Biochemist: The target is a bacterial HTH IS408-type domain-containing protein: MATERLSMRQTRQILRQKWSLGRTHREVAQSLGISCGAVGTTVLRARAAGLDWAQVDTLSDEVLQARVYGPPTPPTHHRAVPDCAYHAS

The starting binder is a nanobody, numbered sequentially rather than by an antibody scheme: DVQLVESGGGLVNPGGSLRLSCAASGRTSSISVTGWFRQAPGKEREFVVAIDRDGGTDDAVSLEGRFTISRDNAKNTVYLQINSLRPEDTAVYYCASLEGDDDEDGDTDSDDLYWGQGTLVTVSS

Predicted starting complex, target first:
Amino acid sequence: MATERLSMRQTRQILRQKWSLGRTHREVAQSLGISCGAVGTTVLRARAAGLDWAQVDTLSDEVLQARVYGPPTPPTHHRAVPDCAYHAS
Amino acid sequence: DVQLVESGGGLVNPGGSLRLSCAASGRTSSISVTGWFRQAPGKEREFVVAIDRDGGTDDAVSLEGRFTISRDNAKNTVYLQINSLRPEDTAVYYCASLEGDDDEDGDTDSDDLYWGQGTLVTVSS
Repeated sequence: MATERLSMRQTRQILRQKWSLGRTHREVAQSLGISCGAVGTTVLRARAAGLDWAQVDTLSDEVLQARVYGPPTPPTHHRAVPDCAYHAS
Repeated sequence: DVQLVESGGGLVNPGGSLRLSCAASGRTSSISVTGWFRQAPGKEREFVVAIDRDGGTDDAVSLEGRFTISRDNAKNTVYLQINSLRPEDTAVYYCASLEGDDDEDGDTDSDDLYWGQGTLVTVSS
């Protein structure tokens, strides 16, 4: 069962606290109100992608997302089903 | 230190299934998360799925849930179940474990990352 993915803002905050501020997994988890496991998985994915803080700090959300979480799924019928454009016309 | 050994790779037909194992030894109590990555020829290594100490899992959305991670704590072994195999799943599969400070006692968080040597999965076309 897949878990909900962290936002790019949360992802950057995890990596900033770990790599720029030198905090432990537990400290980051407490600070952000997430599990230690979510912190660890995020660090694992970023470390495996070969990222360091300088790269994280400068990469766009799109590139960072691809490096850490993999390519996004293409836009699909999700947007069309709850599509507000139906009402705008 | 932590040592990881992958096994279970092999040749399989499209649509088939395979279970890979990642046996951990050494200071396994210091591991906070274990994950699977893969690297196809000529491509960058990519994340597949991970499991944390509490059993929470996180998987790559592009893999459409075909990859399931599980753990047997008694054997210090993490498994990757791969279903509905496709030729593009052909790759060397690696497990990786990250140390963390969610150990109960004594250790400063090292964030050391340990890799196995990999096990080859080939999906024939």

Where do they meet?

Structural biologist: All structures and binding outcomes here are computed, not measured. The site centres on a target helix bearing G37, G40, T41, V43, L44, R45, R47 and A48, with target K18, W19 and H25 nearby. All three binder CDR loops take part, along with framework residues F37, R45, F47 and W115.

Biochemist: Take binder changes D52S and D101E. D52, in CDR2, rests on target G37. D101, in CDR3, hydrogen-bonds to target T24 and the backbone of H25 and R26.

Structural biologist: Computed binding goes up, making this candidate the parent sequence. The binder repositions, S52 stays on target G37, and E101 merely grazes H25. Those contacts don't explain the gain.

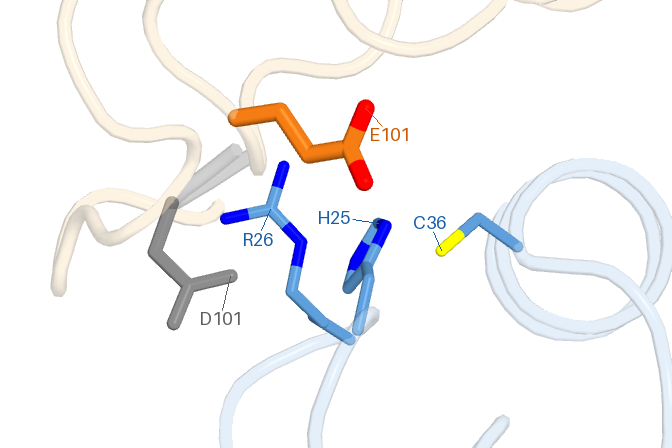
D101E near target H25, R26 and C36, with the old binder overlaid on the new pose (old side chain gray, new orange, target blue). In every panel, a dashed line is a polar contact in that particular model; the text counts only contacts that most of the models share.

Biochemist: What about D54Q with L98V? D54, in CDR2, hydrogen-bonds to the target's G37 backbone, and L98, in CDR3, lies against target V43 and L44.

Structural biologist: Computed binding holds steady, so the parent sequence stays. Q54 loses the hydrogen bond, V98 retains only target L44, and binder D58 loses its salt bridge to target R45. Binder D111 reaches target V43, perhaps compensating.

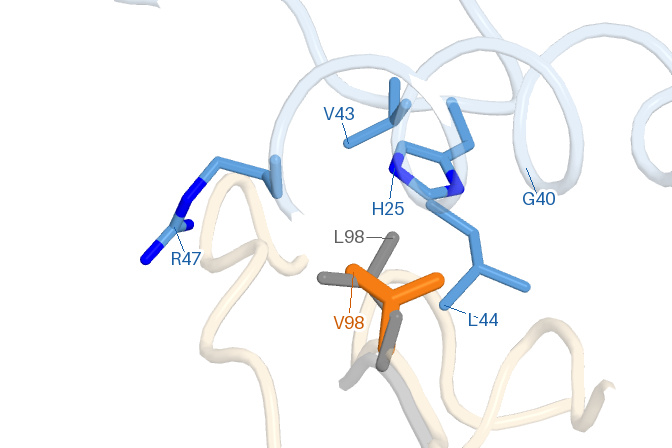
L98V beside target V43 and L44.

Biochemist: And G35I with D107N? G35, in CDR1, skims target L44, while D107, in CDR3, has no stable contact.

Structural biologist: Computed binding goes down sharply, and no reliable complex emerges. Isoleucine may not fit where glycine sat, though the two changes can't be separated.

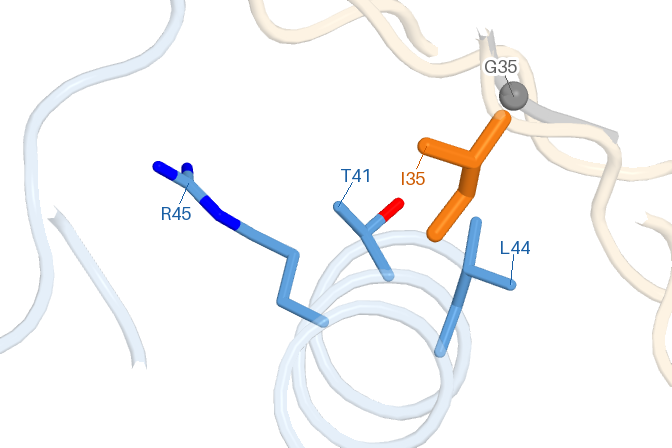
G35I overlaid on the parent pose, near target T41, L44 and R45.

Biochemist: Suppose we pair S32V with L98Y. S32, in CDR1, brushes target H25; L98 covers target V43 and L44.

Structural biologist: Down goes computed binding. V32 remains peripheral, Y98 adds target H25, and binder E101 pairs with target K18. But the pose moves, possibly to accommodate the ring, and binder R45 loses its hydrogen bond to the target's A48 backbone.

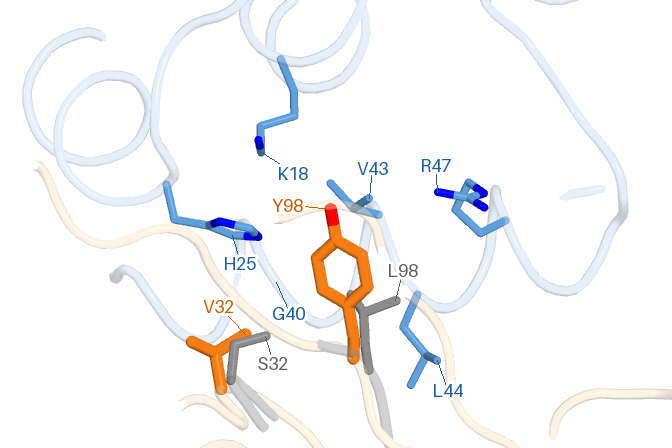
L98Y and S32V with target H25, V43 and L44.

Biochemist: How about A50F and G100Q? A50, in CDR2, lightly contacts target T41 and L44; G100, in CDR3, grazes target H25.

Structural biologist: Computed binding goes down a long way. F50 meets target T41 and R45, and Q100 hydrogen-bonds to target H25, yet binder S52 and D58 come off target G37 and T41. The phenylalanine may wedge CDR2 away.

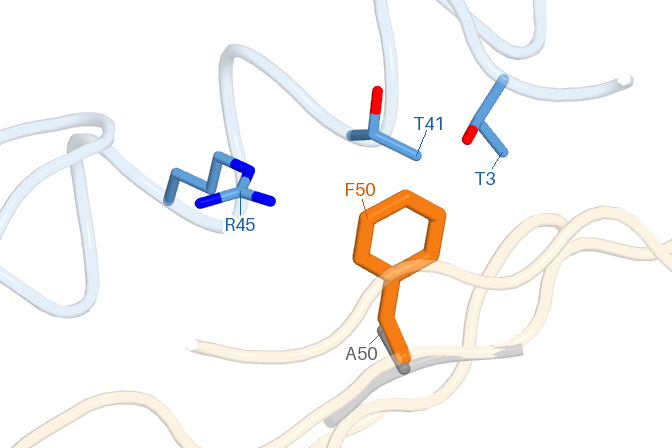
A50F near target T41 and R45, with the old binder overlaid on the new pose.

Biochemist: Consider S52D, L98V and G100A. The old residues touch target G37, V43 with L44, and faintly H25, respectively.

Structural biologist: This candidate sends computed binding down. In a shifted pose, D52 keeps target G37, V98 loses V43, and A100 adds little. Since L98V was tolerated earlier, suspicion falls on the restored aspartate or the alanine, without proof.

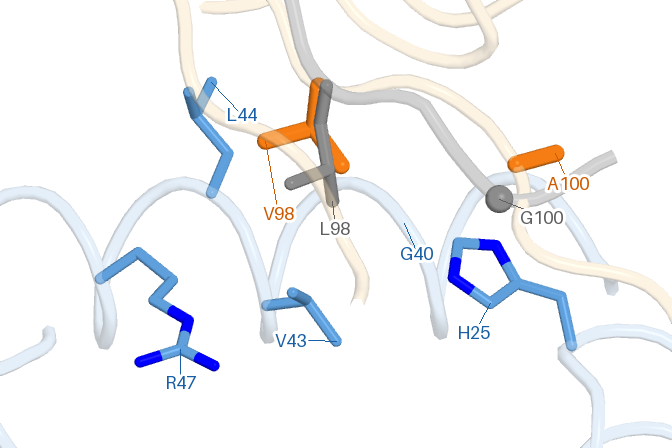
L98V and G100A near target H25, V43 and L44.

Biochemist: What of D54S, D59T and L113Y? D54 bonds to the target's G37 backbone, D59 in CDR2 skims target A2 and T3, and L113 in CDR3 leans on target R47.

Structural biologist: Computed binding goes down steeply. Y113 adds target L44, but the binder shifts, S54 and T59 hold nothing, and S52 leaves target G37. Loosening CDR2 probably outweighs the added contact.

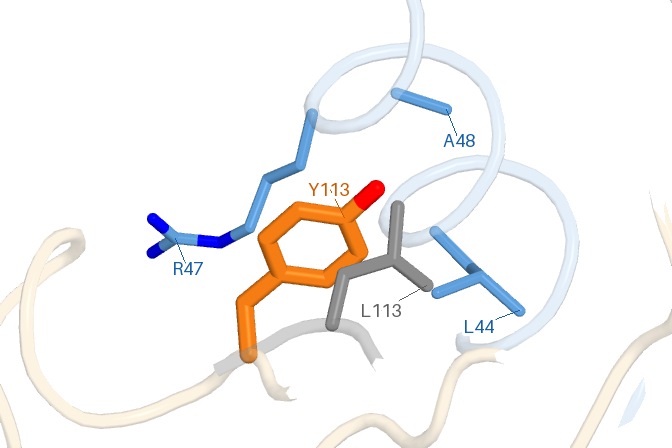
L113Y beside target L44, R47 and A48.

Biochemist: Both A50G and L113V shrink side chains. A50 is just within reach of target T41 and L44, and L113 sits on target R47.

Structural biologist: Again computed binding goes far down. V113 touches target L44 and R47, but G50 loses contact, and binder R45 releases the target's A48 backbone. The smaller residues may fill the interface less snugly.

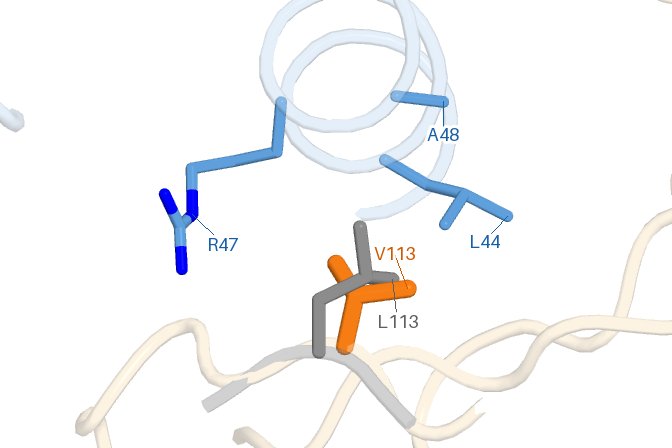
L113V with target L44, R47 and A48.

Biochemist: Now A96G, G106L and D111K, all in CDR3. A96 grazes target L44, and G106 has no steady partner. D111 forms salt bridges with target K18 and R47 and hydrogen bonds with W19 and, through backbone, R47.

Structural biologist: Computed binding goes down. G96 and L106 add nothing, the pose shifts, and K111 keeps only the backbone bond. A positive charge likely sits poorly between the target's lysine and arginine.

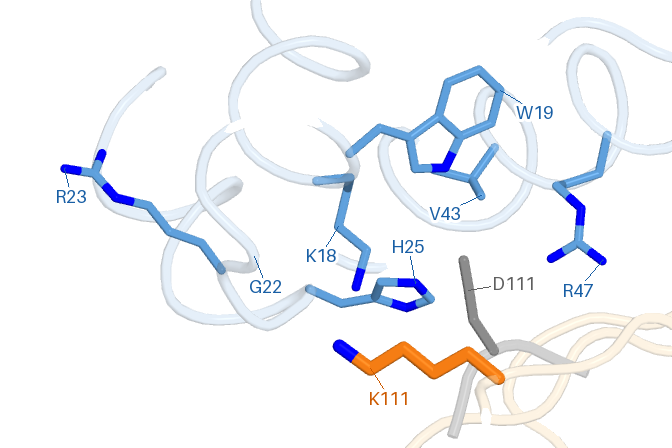
D111K among target K18, W19 and R47.

Biochemist: What happens with S32A, V33A and T108I? S32 brushes target H25, V33 in CDR1 presses on target G40 and L44, and T108 in CDR3 has no lasting contact.

Structural biologist: Computed binding goes up, and all three enter the parent sequence. A33 contacts target T41 and L44, while A32 and I108 contribute little directly. Binder A50 settles onto target T41, and L113 gains target L44 and A48. A smaller residue 33 may let the helix nestle closer, but no change is isolated.

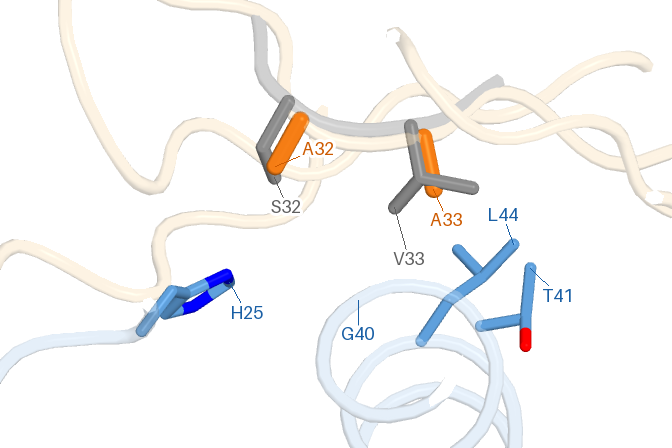
V33A and S32A near target H25, G40, T41 and L44.

Biochemist: Take D54R, D58Y and G100K. D54 holds the target's G37 backbone, D58 in CDR2 touches target T41 and pairs with target R45, and G100 skims target H25.

Structural biologist: There is a large drop in computed binding. The binder moves, with Y58 contacting target E4, A38 and T41. R54 loses its hold, and K100 stays marginal. Trading acids for added bases plausibly suits this arginine-rich target badly.

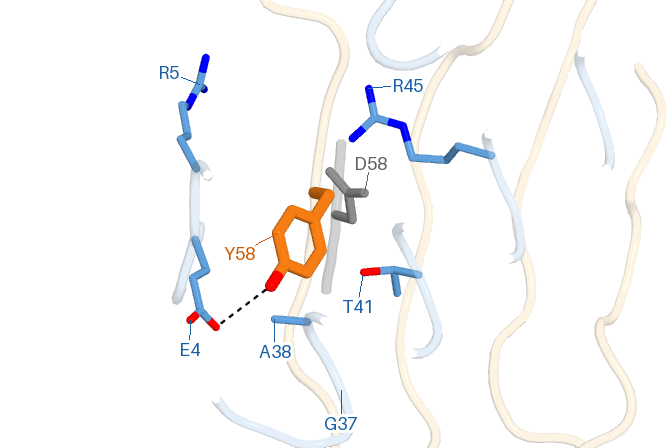
D58Y near target E4, A38, T41 and R45.

Biochemist: And S52T with L98R? S52 rests on target G37, L98 on target V43 and L44.

Structural biologist: Computed binding goes down heavily, leaving no dependable pose. Arginine would put charge on a hydrophobic patch, and threonine's branch could crowd target G37.

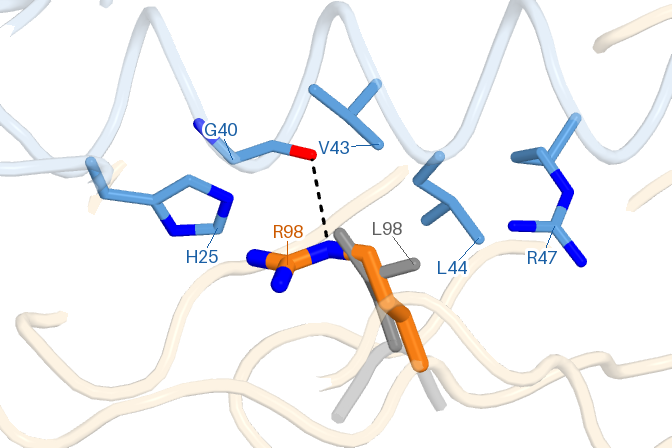
L98R beside target V43, L44 and R47.

Biochemist: How do I51V, G106R and L113D fare? I51, in CDR2, grazes target T41, G106 has no partner, and L113 spans target L44, R47 and A48.

Structural biologist: Computed binding goes well down. V51 and R106 gain nothing. D113 forms a salt bridge with target R47 but abandons L44 and A48, suggesting that the charge pair can't replace hydrophobic coverage.

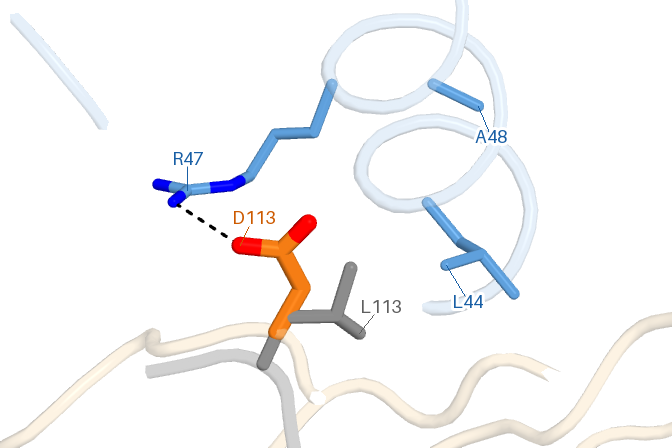
L113D against target L44, R47 and A48.

Biochemist: Then A50Y and D111Y? A50 sits against target T41. D111 pairs with target K18, hydrogen-bonds to W19, H25 and R47, and touches V43.

Structural biologist: They drive computed binding far down, and the complex can't be placed reliably. Presumably a ring crowds position 50, or tyrosine disrupts the polar network at 111, or both.

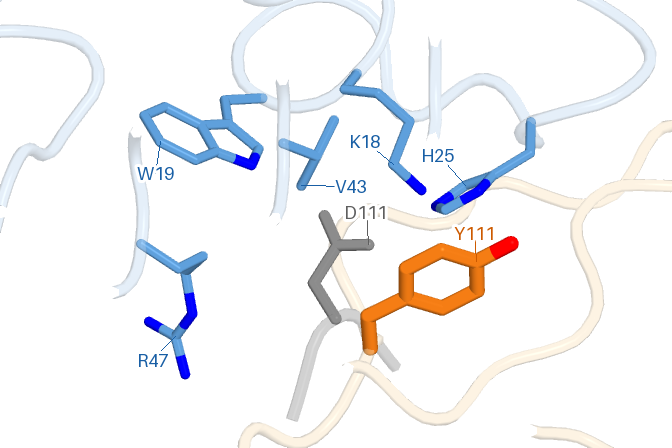
D111Y overlaid on the parent pose, among target K18, W19, H25 and R47.

Biochemist: What about S52H and L113W? S52 meets target G37, and L113 covers target L44, R47 and A48.

Structural biologist: Computed binding goes down drastically, without a trustworthy arrangement. Either ring might be too bulky so close to the helix.

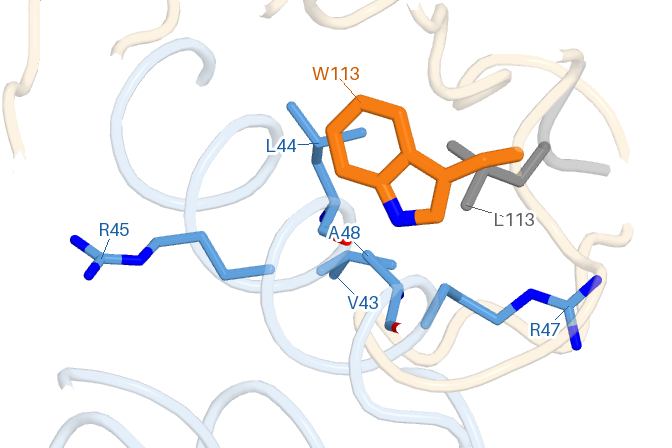
L113W overlaid on the parent pose, near target L44, R47 and A48.

Biochemist: Consider G100H, E101D and D109N, in CDR3. G100 brushes target H25, E101 brushes target H25 and R26, and D109 forms a salt bridge with target K18.

Structural biologist: Computed binding is essentially unchanged, so the parent sequence stands. H100 engages target T24 and H25, and binder D102 reaches target R26. D101 loses contact, and N109 swaps its salt bridge for a backbone hydrogen bond. Gains and losses seem to cancel.

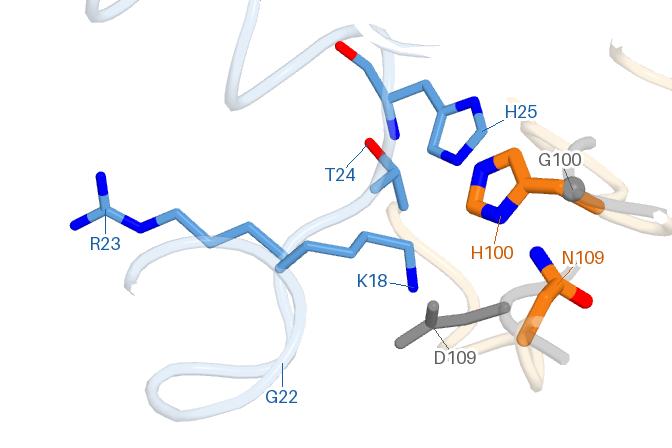
G100H and D109N near target K18, T24 and H25.

Biochemist: And D54N with E101K? D54 bonds to the target's G37 backbone; E101 lightly touches target H25 and R26.

Structural biologist: With these, computed binding goes down. N54 loses the bond, and K101 finds no partner. D54Q lost that bond too without an overall cost, so the charge reversal near target R26 may matter.

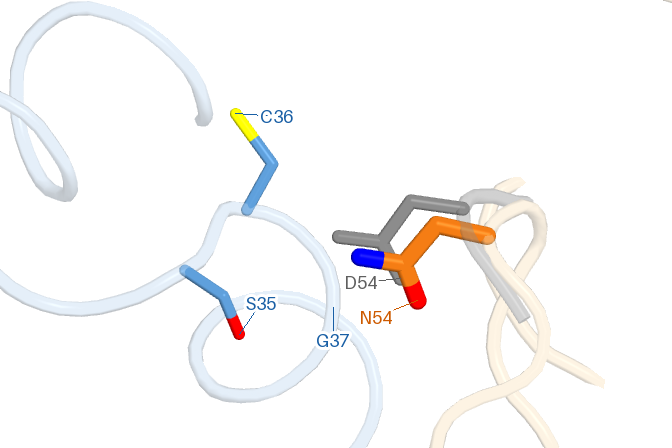
D54N beside target S35, C36 and G37.

Biochemist: Suppose we combine A33E, D58T and L98I. A33 touches target T41 and L44, D58 target T41 and R45, and L98 target V43 and L44.

Structural biologist: Computed binding goes down. E33 hydrogen-bonds to target T41 and I98 adds target R47, but T58 lacks the salt bridge. Binder A50, S52 and D54 all lose their holds as the pose shifts, perhaps pushed off by the longer glutamate.

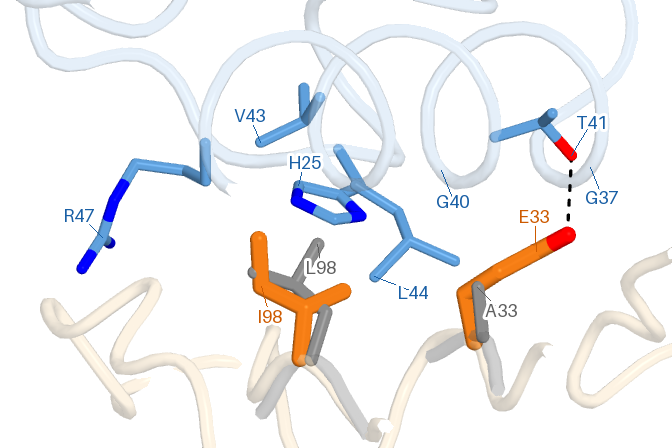
L98I and A33E along target T41, V43, L44 and R47.

Biochemist: What of G35V, I51V and D109Y? G35 skims target L44, I51 skims target T41, and D109 pairs with target K18.

Structural biologist: Computed binding goes down severely, with no credible pose. As with G35I, a branched residue may not fit at 35, though tyrosine also removes the charge at 109.

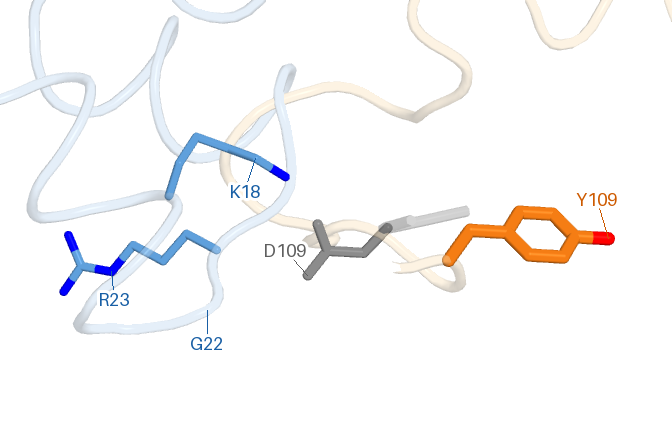
D109Y overlaid on the parent pose, near target K18, G22 and R23.

Biochemist: Which design comes out best?

Structural biologist: The one carrying S32A, V33A, D52S, D101E and T108I. Its computed binding is far above the start, with a moderately confident interface: DVQLVESGGGLVNPGGSLRLSCAASGRTSSIAATGWFRQAPGKEREFVVAISRDGGTDDAVSLEGRFTISRDNAKNTVYLQINSLRPEDTAVYYCASLEGEDDEDGDIDSDDLYWGQGTLVTVSS

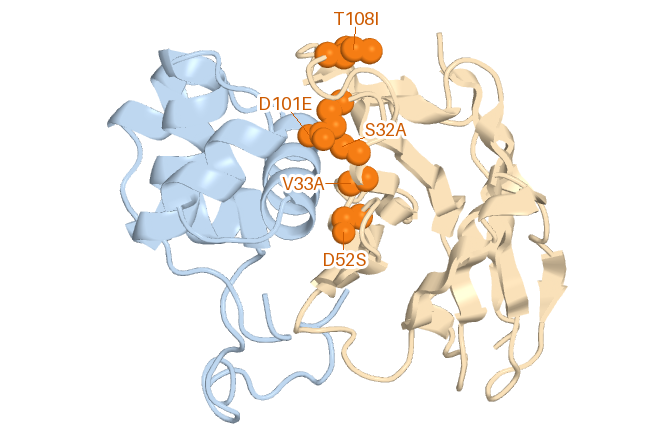
The final complex, target pale blue and binder pale orange, with changed side chains as orange spheres.

Biochemist: So what does this target want?

Structural biologist: The predictions favor small binder residues facing target G37, T41 and L44: alanine at 33 and 50, glycine at 35 and serine at 52. They favor leucine at 98 and 113 over the hydrophobic patch of target V43, L44 and A48, flanked by framework F37, F47 and W115. Around that core, binder aspartates suit the target: D54 at G37, D58 at R45, and D109 and D111 at K18, although candidates with Q54 or N109 hold level.

Avoid bulk against the helix, charge at 98 or 113, and new positive residues near the target's basic side chains. Because the changes come in groups, each of these preferences remains an inference.